The target is the lysozyme inhibitor LprI-like N-terminal domain-containing protein from unclassified Bordetella.
Target sequence: MTGMACGATDARAAGCAKPRSAFDQVYCSGNMFSQTNHDLNTAYADLRKHMKPSQQEMLRKGQKAWIRKREEQCSIEKPDGYYVNLDCAVSLTQERLSFIKERERECKRGGCEDSQLGG
Starting binder, 63 residues: MKITWKGYEFEFLENSIKIYSKKNKKLVAEFSLNKNGTIAAFKSKDISLEEIADLFYEVLKKQ

Predicted complex (target, then binder):
């Protein structure tokens, strides 16, 4: 157990291509999801900077609906709670990230008003 | 190892990560390793995947 700083966390995360221990496997799965979700939220915030208020509201509704969709598609309800497929959650988040980044490229080219902001 | 953040307690164990609400001491999420090598991920109805992802990110950056 070494390296508790950000760079040290990165060194442990660098072992996530081939995790060796049960701890590393669990840590890396949680880290993958959390990092991917953070990247999406960052891209979402960046996209909003190129939009007027009406477009921002459309995007907000679409993002909220997408977040609910991820929850529903990647979780199975059982009597004791929800069991989550993390690969599902990561994959859907990566797809949404690509969608958001493409929308930002379109907005920068002056095409915001014609894009599928909720979609 | 235990870390407290924003009203939650994270317990990092050899085969799992458990997240508890400090308000009522109930388990709200758990990531654990199954015997077949896959990750079992559990959450209660009291926390969303979005909240878990945010909390994890913040806690891991603190480390």
């Amino acid at each position: 157990m070494t390296g508790m700083a950000c760079g040290a966390t990165d060194a442990r995360a660098a072992g996530c291509a081939k995790p060796r221990s049960a701890f590393d496997q669990v840590y890396c799965s949680g880290n993958m999801f959390s990092q991917t979700n953070h990247d999406l939220n960052t891209a979402y915030a960046d996209l909003r900077k190129h939009m007027k208020p009406s477009q921002q509201e459309m995007l907000r509704k679409g993002q909220k609906a997408w977040i609910r969709k991820r929850e529903e598609q990647c979780s199975i309800e059982k009597p004791d709670g929800y069991y989550v497929n993390l690969d599902c959650a990561v994959s859907l988040t990566q797809e949404r990230l690509s969608f958001i980044k493409e929308r930002e490229r379109e907005c920068k080219r002056g095409g915001c008003e014609d894009s599928q902001l909720g979609g | 190892m235990k870390i407290t953040w924003k009203g939650y307690e994270f317990e990092f164990l050899e085969n799992s990560i458990k997240i508890y609400s400090k308000k009522n001491k109930k388990l709200v999420a758990e990531f654990s390793l199954n015997k077949n090598g896959t990750i079992a991920a559990f959450k209660s109805k009291d926390i969303s995947l979005e909240e878990i992802a945010d909390l994890f990110y913040e806690v891991l950056k603190k480390q």
The structures and every binding effect described here are computed predictions; none has been measured.

Q: The starting design is the first incumbent. What happens with Phe42Ile/Lys43Tyr/Ser48Thr, at the end of strand 5 and in the loop after it?

A: Predicted affinity falls sharply, so the incumbent stays. Binder Lys43 had a salt bridge with target Glu71, and Tyr43 cannot replace it because it has no charge, which probably hurts. Ile42 keeps contact with target Tyr83 but loses Asp80 and Gly81. Residue 48 hardly touches the target in either form.

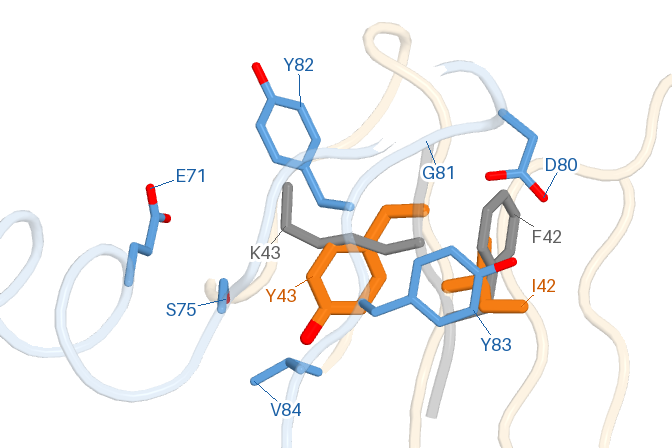
Phe42Ile and Lys43Tyr near target residues Glu71, Asp80, Tyr82 and Tyr83, with the old side chains in gray, the new in orange and the target in blue. Throughout, dashed lines are the polar contacts of just the one model drawn; the discussion ignores those that don't recur across predictions.

Q: What does Ser48Val/Ala53Trp/Asp54Gln do, with the last two on the helix?

A: It underperforms the incumbent by a wide margin in silico and is dropped. In the incumbent, Ala53 sits against target Phe33 and Asn37, and Asp54 hydrogen-bonds to Asn37. The variant's placement is too uncertain to read new contacts from, so the cause stays open. Trp is far larger than Ala, and crowding is one plausible reason.

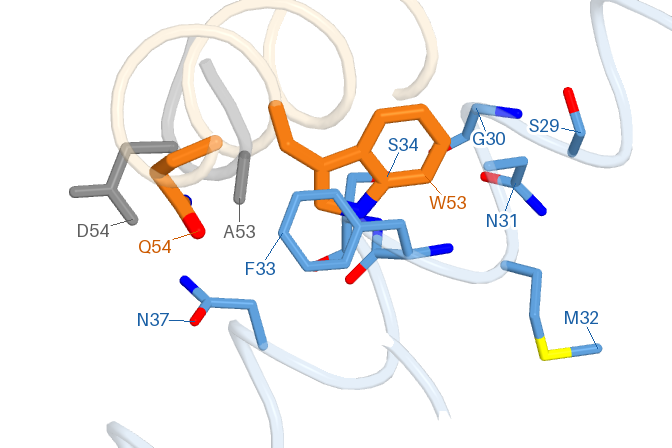
Ala53Trp and Asp54Gln, with the variant laid onto the earlier design's pose, near target Phe33, Ser34 and Asn37.

Q: How does Thr38Pro/Phe42Ile/Glu50Asp fare, with two changes on strand 5 and one on the helix?

A: It outperforms the incumbent in silico, and all three changes carry forward. Thr38 had no steady contact; Pro38 lies against target Ser29, Leu86 and Asp87, perhaps because its nonpolar ring suits Leu86. Ile42 now contacts Tyr82, including through a backbone hydrogen bond. Asp50 keeps the salt bridge with Arg70 but gives up Asn41 and Ile67. The gain belongs to the trio, since no single change is isolated.

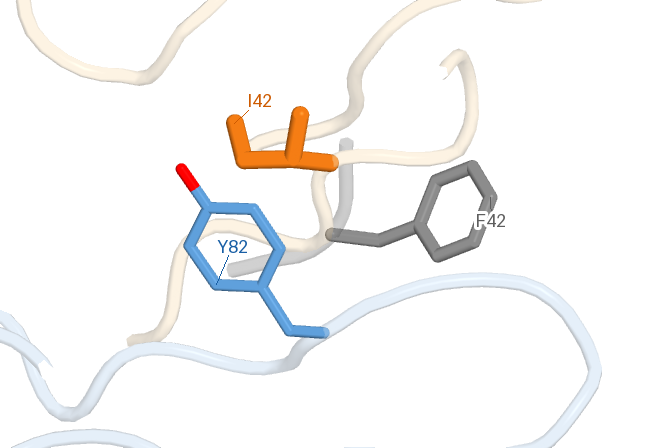
Phe42Ile beside target Tyr82, with the old binder laid onto the new pose.

Q: Does Glu14Ser/Tyr20Lys/Ser32Val, spread over a loop and two strands, matter?

A: Hardly: predicted affinity is about level, and the incumbent is kept. Residue 14 holds target Phe23 through a backbone-to-backbone hydrogen bond, which Ser14 retains, so the side chain there probably counts for little. Residue 20 has no steady contact before or after, and residue 32 only grazes Val26.

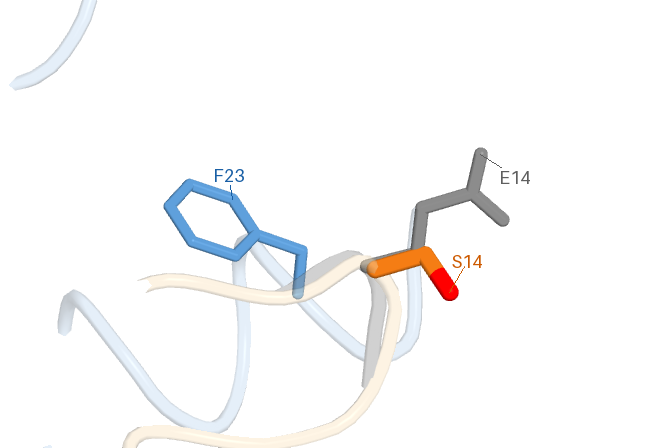
Glu14Ser beside target Phe23.

Q: What about Leu13Thr/Lys43Arg/Leu49Met, in two loops and at the start of the helix?

A: Predicted affinity falls, and the incumbent remains. The contacts give no clear reason. In the incumbent Lys43 pairs with target Asp80, and Arg43, also positively charged, does the same. Met49 keeps Leu49's contacts with Phe33 and Val84. Nearby, the unchanged Asp50 trades its salt bridge with Arg70 for hydrogen bonds to Asn37 and Asn41.

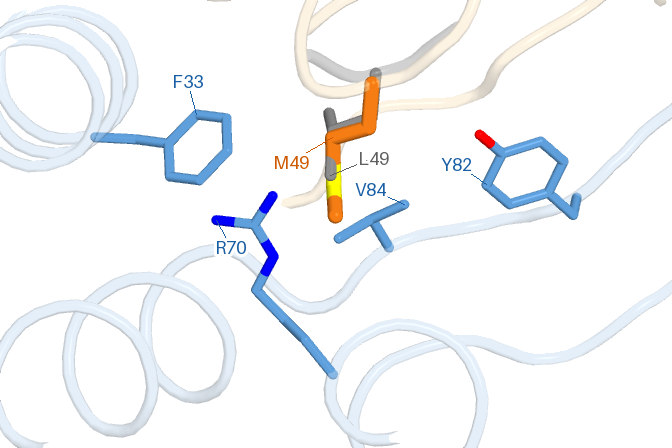
Leu49Met near target Phe33, Arg70, Tyr82 and Val84.

Q: Can the nonpolar side chains be reshuffled with Ile17Leu/Ala40Leu/Leu49Val, on strands 3 and 5 and the helix?

A: They can, without visible benefit: the prediction is roughly even, and the incumbent stays. Leu17 loses most of Ile17's contact with target Val26 and Tyr27. Leu40 still meets Leu86, and Val49 still covers Phe33 while swapping Val84 for Tyr82. All three sites stay nonpolar, which may be why little changes.

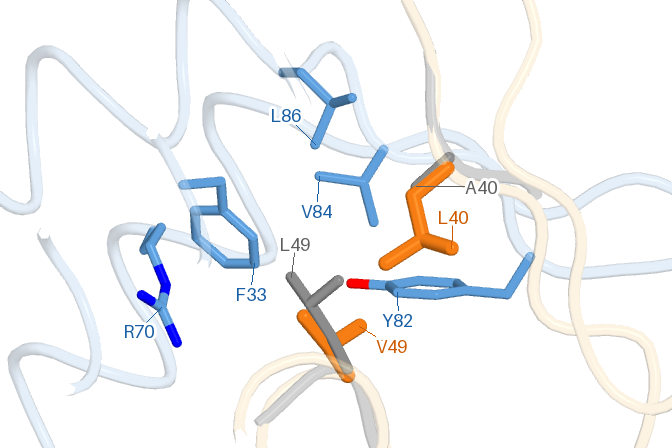
Ala40Leu and Leu49Val near target Phe33, Tyr82, Val84 and Leu86.

Q: And if side chains are trimmed, with Ile17Val/Ile39Val on the strands and Tyr57Ser on the helix?

A: The trimmed version underperforms in silico, so the incumbent holds. Val17 has no steady contact where Ile17 reached target Val26 and Tyr27. Val39 keeps Tyr83 but loses Val84. Ser57 gives up Tyr57's packing on Gln35 and His38 and its hydrogen bond to His38. Lost contact area is the likely cause, shared among the three.

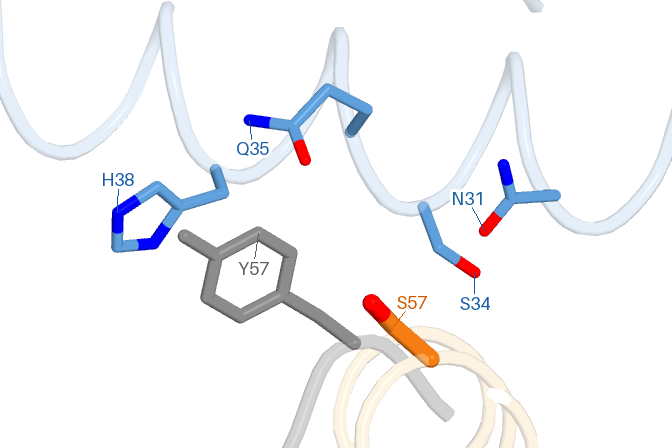
Tyr57Ser near target Asn31, Ser34, Gln35 and His38.

Q: What comes of Ala40Met on strand 5 with Tyr57Leu/Leu60Lys on the helix?

A: Predicted affinity rises, and this trio joins the incumbent. Met40 touches target Phe33 and Val84 as well as Leu86. Leu57 keeps Ser34, Gln35 and His38, though without the hydrogen bond to His38. Lys60 drops Tyr27 but hydrogen-bonds to Asn31, a polar partner that may suit it better than Leu. Which change matters most is not isolated.

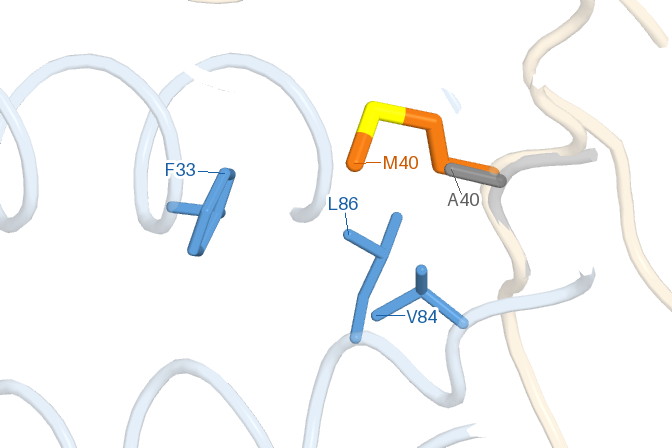
Ala40Met near target Phe33, Val84 and Leu86.

Q: What do Leu49His/Ala53Glu/Asp54Met do along the helix?

A: They cost a great deal of predicted affinity, and the incumbent is unchanged. His49 leaves target Phe33 for Tyr82, while Glu53 exchanges contact with Ser34 for a hydrogen bond to Asn37. Asp50 loses its hydrogen bonds to Asn37 and Asn41. Putting polar groups where small or nonpolar ones sat is a likely problem, though the blame can't be divided.

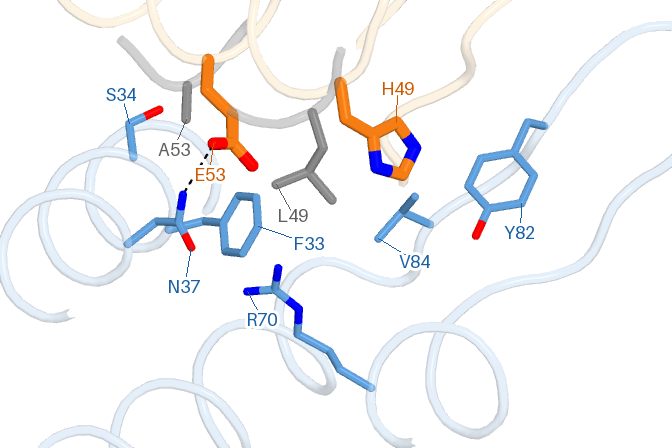
Leu49His and Ala53Glu near target Phe33, Ser34, Asn37 and Tyr82.

Q: How does Ile39Ser on strand 5 do, together with Ala53Gly/Leu57Tyr on the helix?

A: Worse than the incumbent in silico, so it goes no further. Ser39 gains a hydrogen bond to the backbone of target Val84 but loses Ile39's packing on Tyr83, probably a poor trade for a nonpolar site. Gly53 makes only light contact. Tyr57 touches the same three residues as Leu57, with no hydrogen bond to His38 this time.

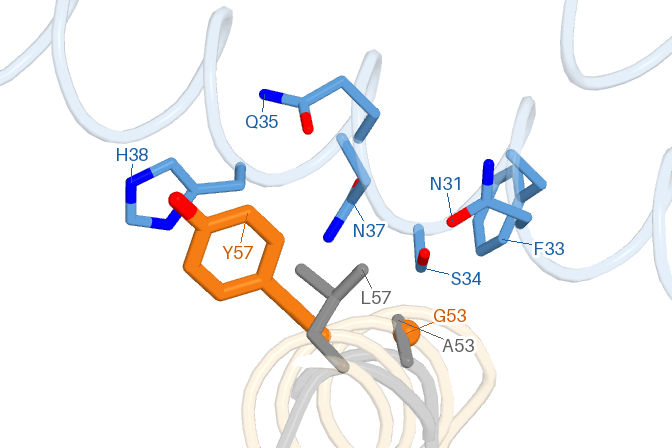
Leu57Tyr and Ala53Gly near target Ser34, Gln35, Asn37 and His38.

Q: What follows from Ala41Asn on strand 5 and Asp50Glu/Ala53Val on the helix?

A: A steep drop in predicted affinity; the incumbent stands. The whole binder shifts on the target, so single contacts explain little. Glu50 regains a salt bridge with Arg70 but loses Asp50's hydrogen bonds to Asn37 and Asn41. Val53 moves from Ser34 to Gly30 and Phe33, and Asn41 of the binder adds a hydrogen bond to Tyr83.

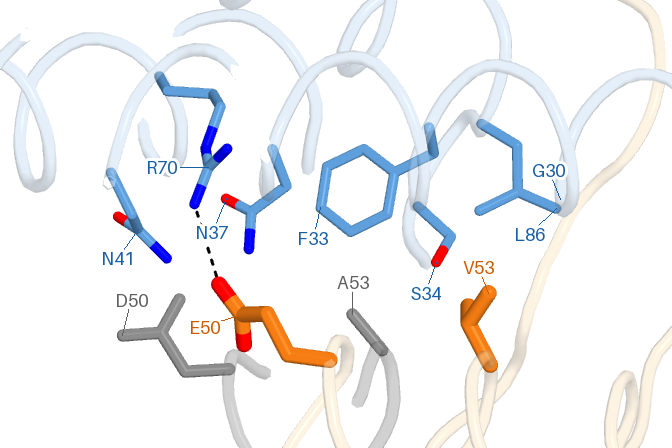
Ala53Val and Asp50Glu near target Gly30, Phe33, Asn37, Asn41 and Arg70.

Q: Is Ser16Leu/Ile42Met/Phe56Leu, in a loop, on strand 5 and on the helix, tolerated?

A: No, it trails far behind the incumbent in silico and is set aside. Phe56 lies against target Tyr27, Gly30, Asn31 and Ser34; Leu56 keeps only Gly30. Losing the broad aromatic ring is a reasonable suspect. Met42 retains the backbone hydrogen bond to Tyr82, and Leu16 finds no steady contact.

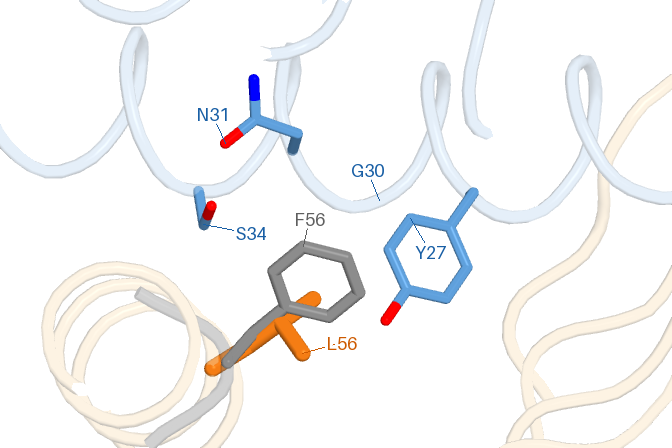
Phe56Leu near target Tyr27, Gly30, Asn31 and Ser34.

Q: What does Met40Leu/Lys43Arg/Asp54Gly change, on strand 5, in the next loop and on the helix?

A: Almost nothing in predicted affinity, so the incumbent is retained. Leu40 loses target Phe33 and Val84 but keeps Leu86 and the backbone pairing with Val84. Arg43 still bridges to Asp80, as its matching positive charge would suggest. Asp54 barely grazed His38, and Gly54 makes no steady contact.

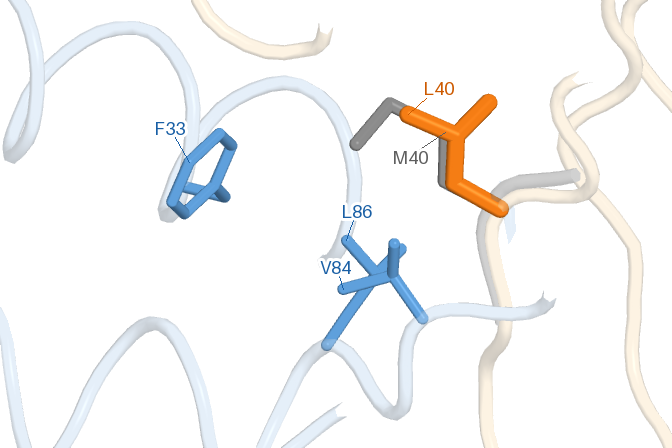
Met40Leu near target Phe33, Val84 and Leu86.

Q: How does Phe31Ile on strand 4 do alongside Pro38Leu/Ile42Thr on strand 5?

A: Predicted affinity falls heavily, and the incumbent is kept. Phe31 rests on target Gly30 and Leu86, and the smaller Ile31 only brushes Leu86, a likely loss. Leu38 holds Ser29 and Leu86 and adds Val26. Thr42 keeps its backbone bond to Tyr82, but neighboring Lys43 loses its salt bridge with Asp80.

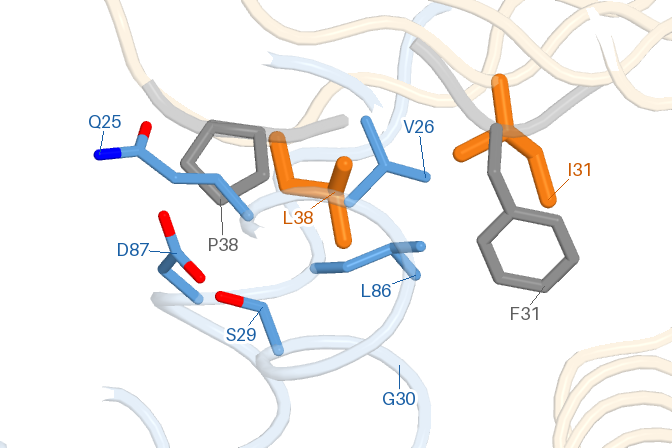
Pro38Leu and Phe31Ile near target Val26, Ser29, Gly30, Leu86 and Asp87.

Q: What about Ile17Asn/Ile39Glu on the strands with Leu49Phe on the helix?

A: This step underperforms badly in silico, and the incumbent survives it. Asn17 leaves target Val26 and Tyr27 for Phe23. Glu39 still touches Tyr83, but brings a charge to a site held by nonpolar Ile, which probably hurts. Phe49 gains contact with Arg70 and Val84, and that doesn't rescue the set.

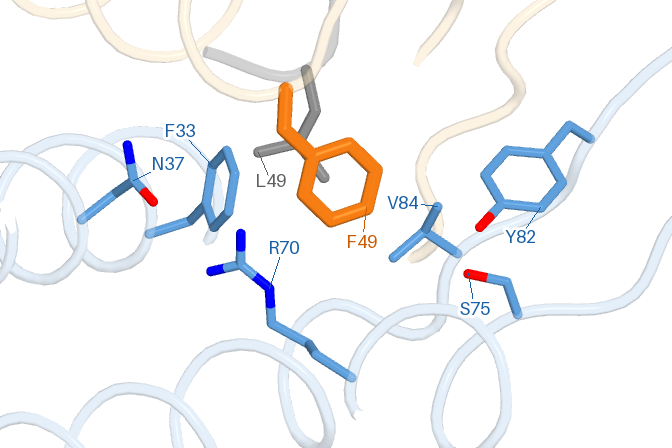
Leu49Phe near target Phe33, Arg70 and Val84.

Q: And Ile17Ala/Pro38Met/Leu49Lys, on strands 3 and 5 and the helix?

A: Predicted affinity again drops far below the incumbent's, which stays in place. Ala17 retains target Val26 but not Tyr27. Met38 reaches more residues than Pro38, adding Gln25 and Val26. Lys49 pairs with Glu71 yet sits close to Arg70, whose like charge may offset that benefit.

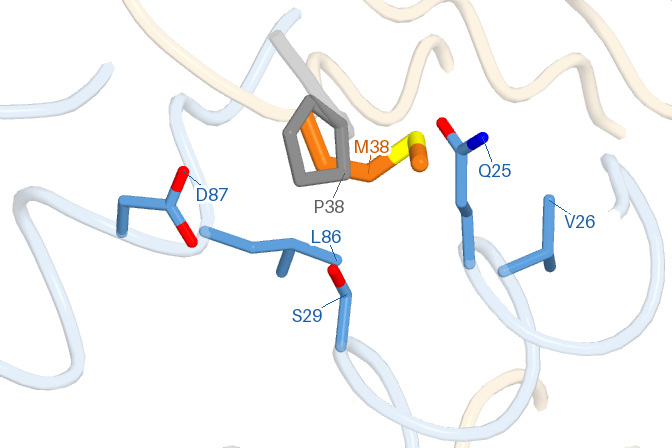
Pro38Met near target Gln25, Val26, Ser29, Leu86 and Asp87.

The best design overall is therefore the incumbent from the Ala40Met/Tyr57Leu/Leu60Lys step, which also carries Thr38Pro, Phe42Ile and Glu50Asp. Its predicted affinity is far above the starting design's.
Best design: MKITWKGYEFEFLENSIKIYSKKNKKLVAEFSLNKNGPIMAIKSKDISLDEIADLFLEVKKKQ

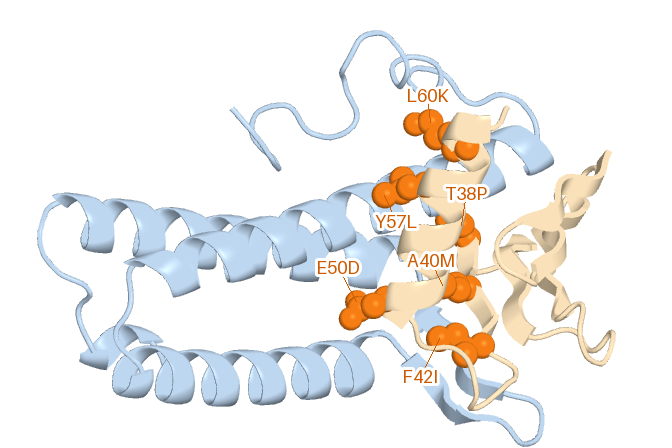
The whole final complex, with the target in pale blue, the binder in pale orange and the side chains that differ from the start as orange spheres.

What does this target want from a binder? The predictions favor a nonpolar strand face against target Val26, Tyr27, Tyr83 and Leu86. Ile or Leu serves at position 17, while every set with Val, Ala or Asn there does worse. Ile is the best choice seen at 39, and Phe at 31. Position 40 accepts Met or Leu about equally. Pro38 belongs to a winning set, and the sets with Leu or Met there fail despite ample contact.

On the helix, the predictions favor Phe56 against Tyr27 and Gly30, a nonpolar residue at 49 facing Phe33, and small Ala at 53, where Gly, Val, Glu and Trp all appear in losing sets. Asp50 suits Asn37 and Asn41, and Lys60 suits Asn31. At 43, a positive charge facing Asp80 looks worth keeping, as Lys or Arg.

The patterns to avoid are polar or charged side chains at 39 and 49, and bulk at 53. Because changes were always made in threes, these are leanings, not isolated effects. More contacts did not reliably mean a better prediction.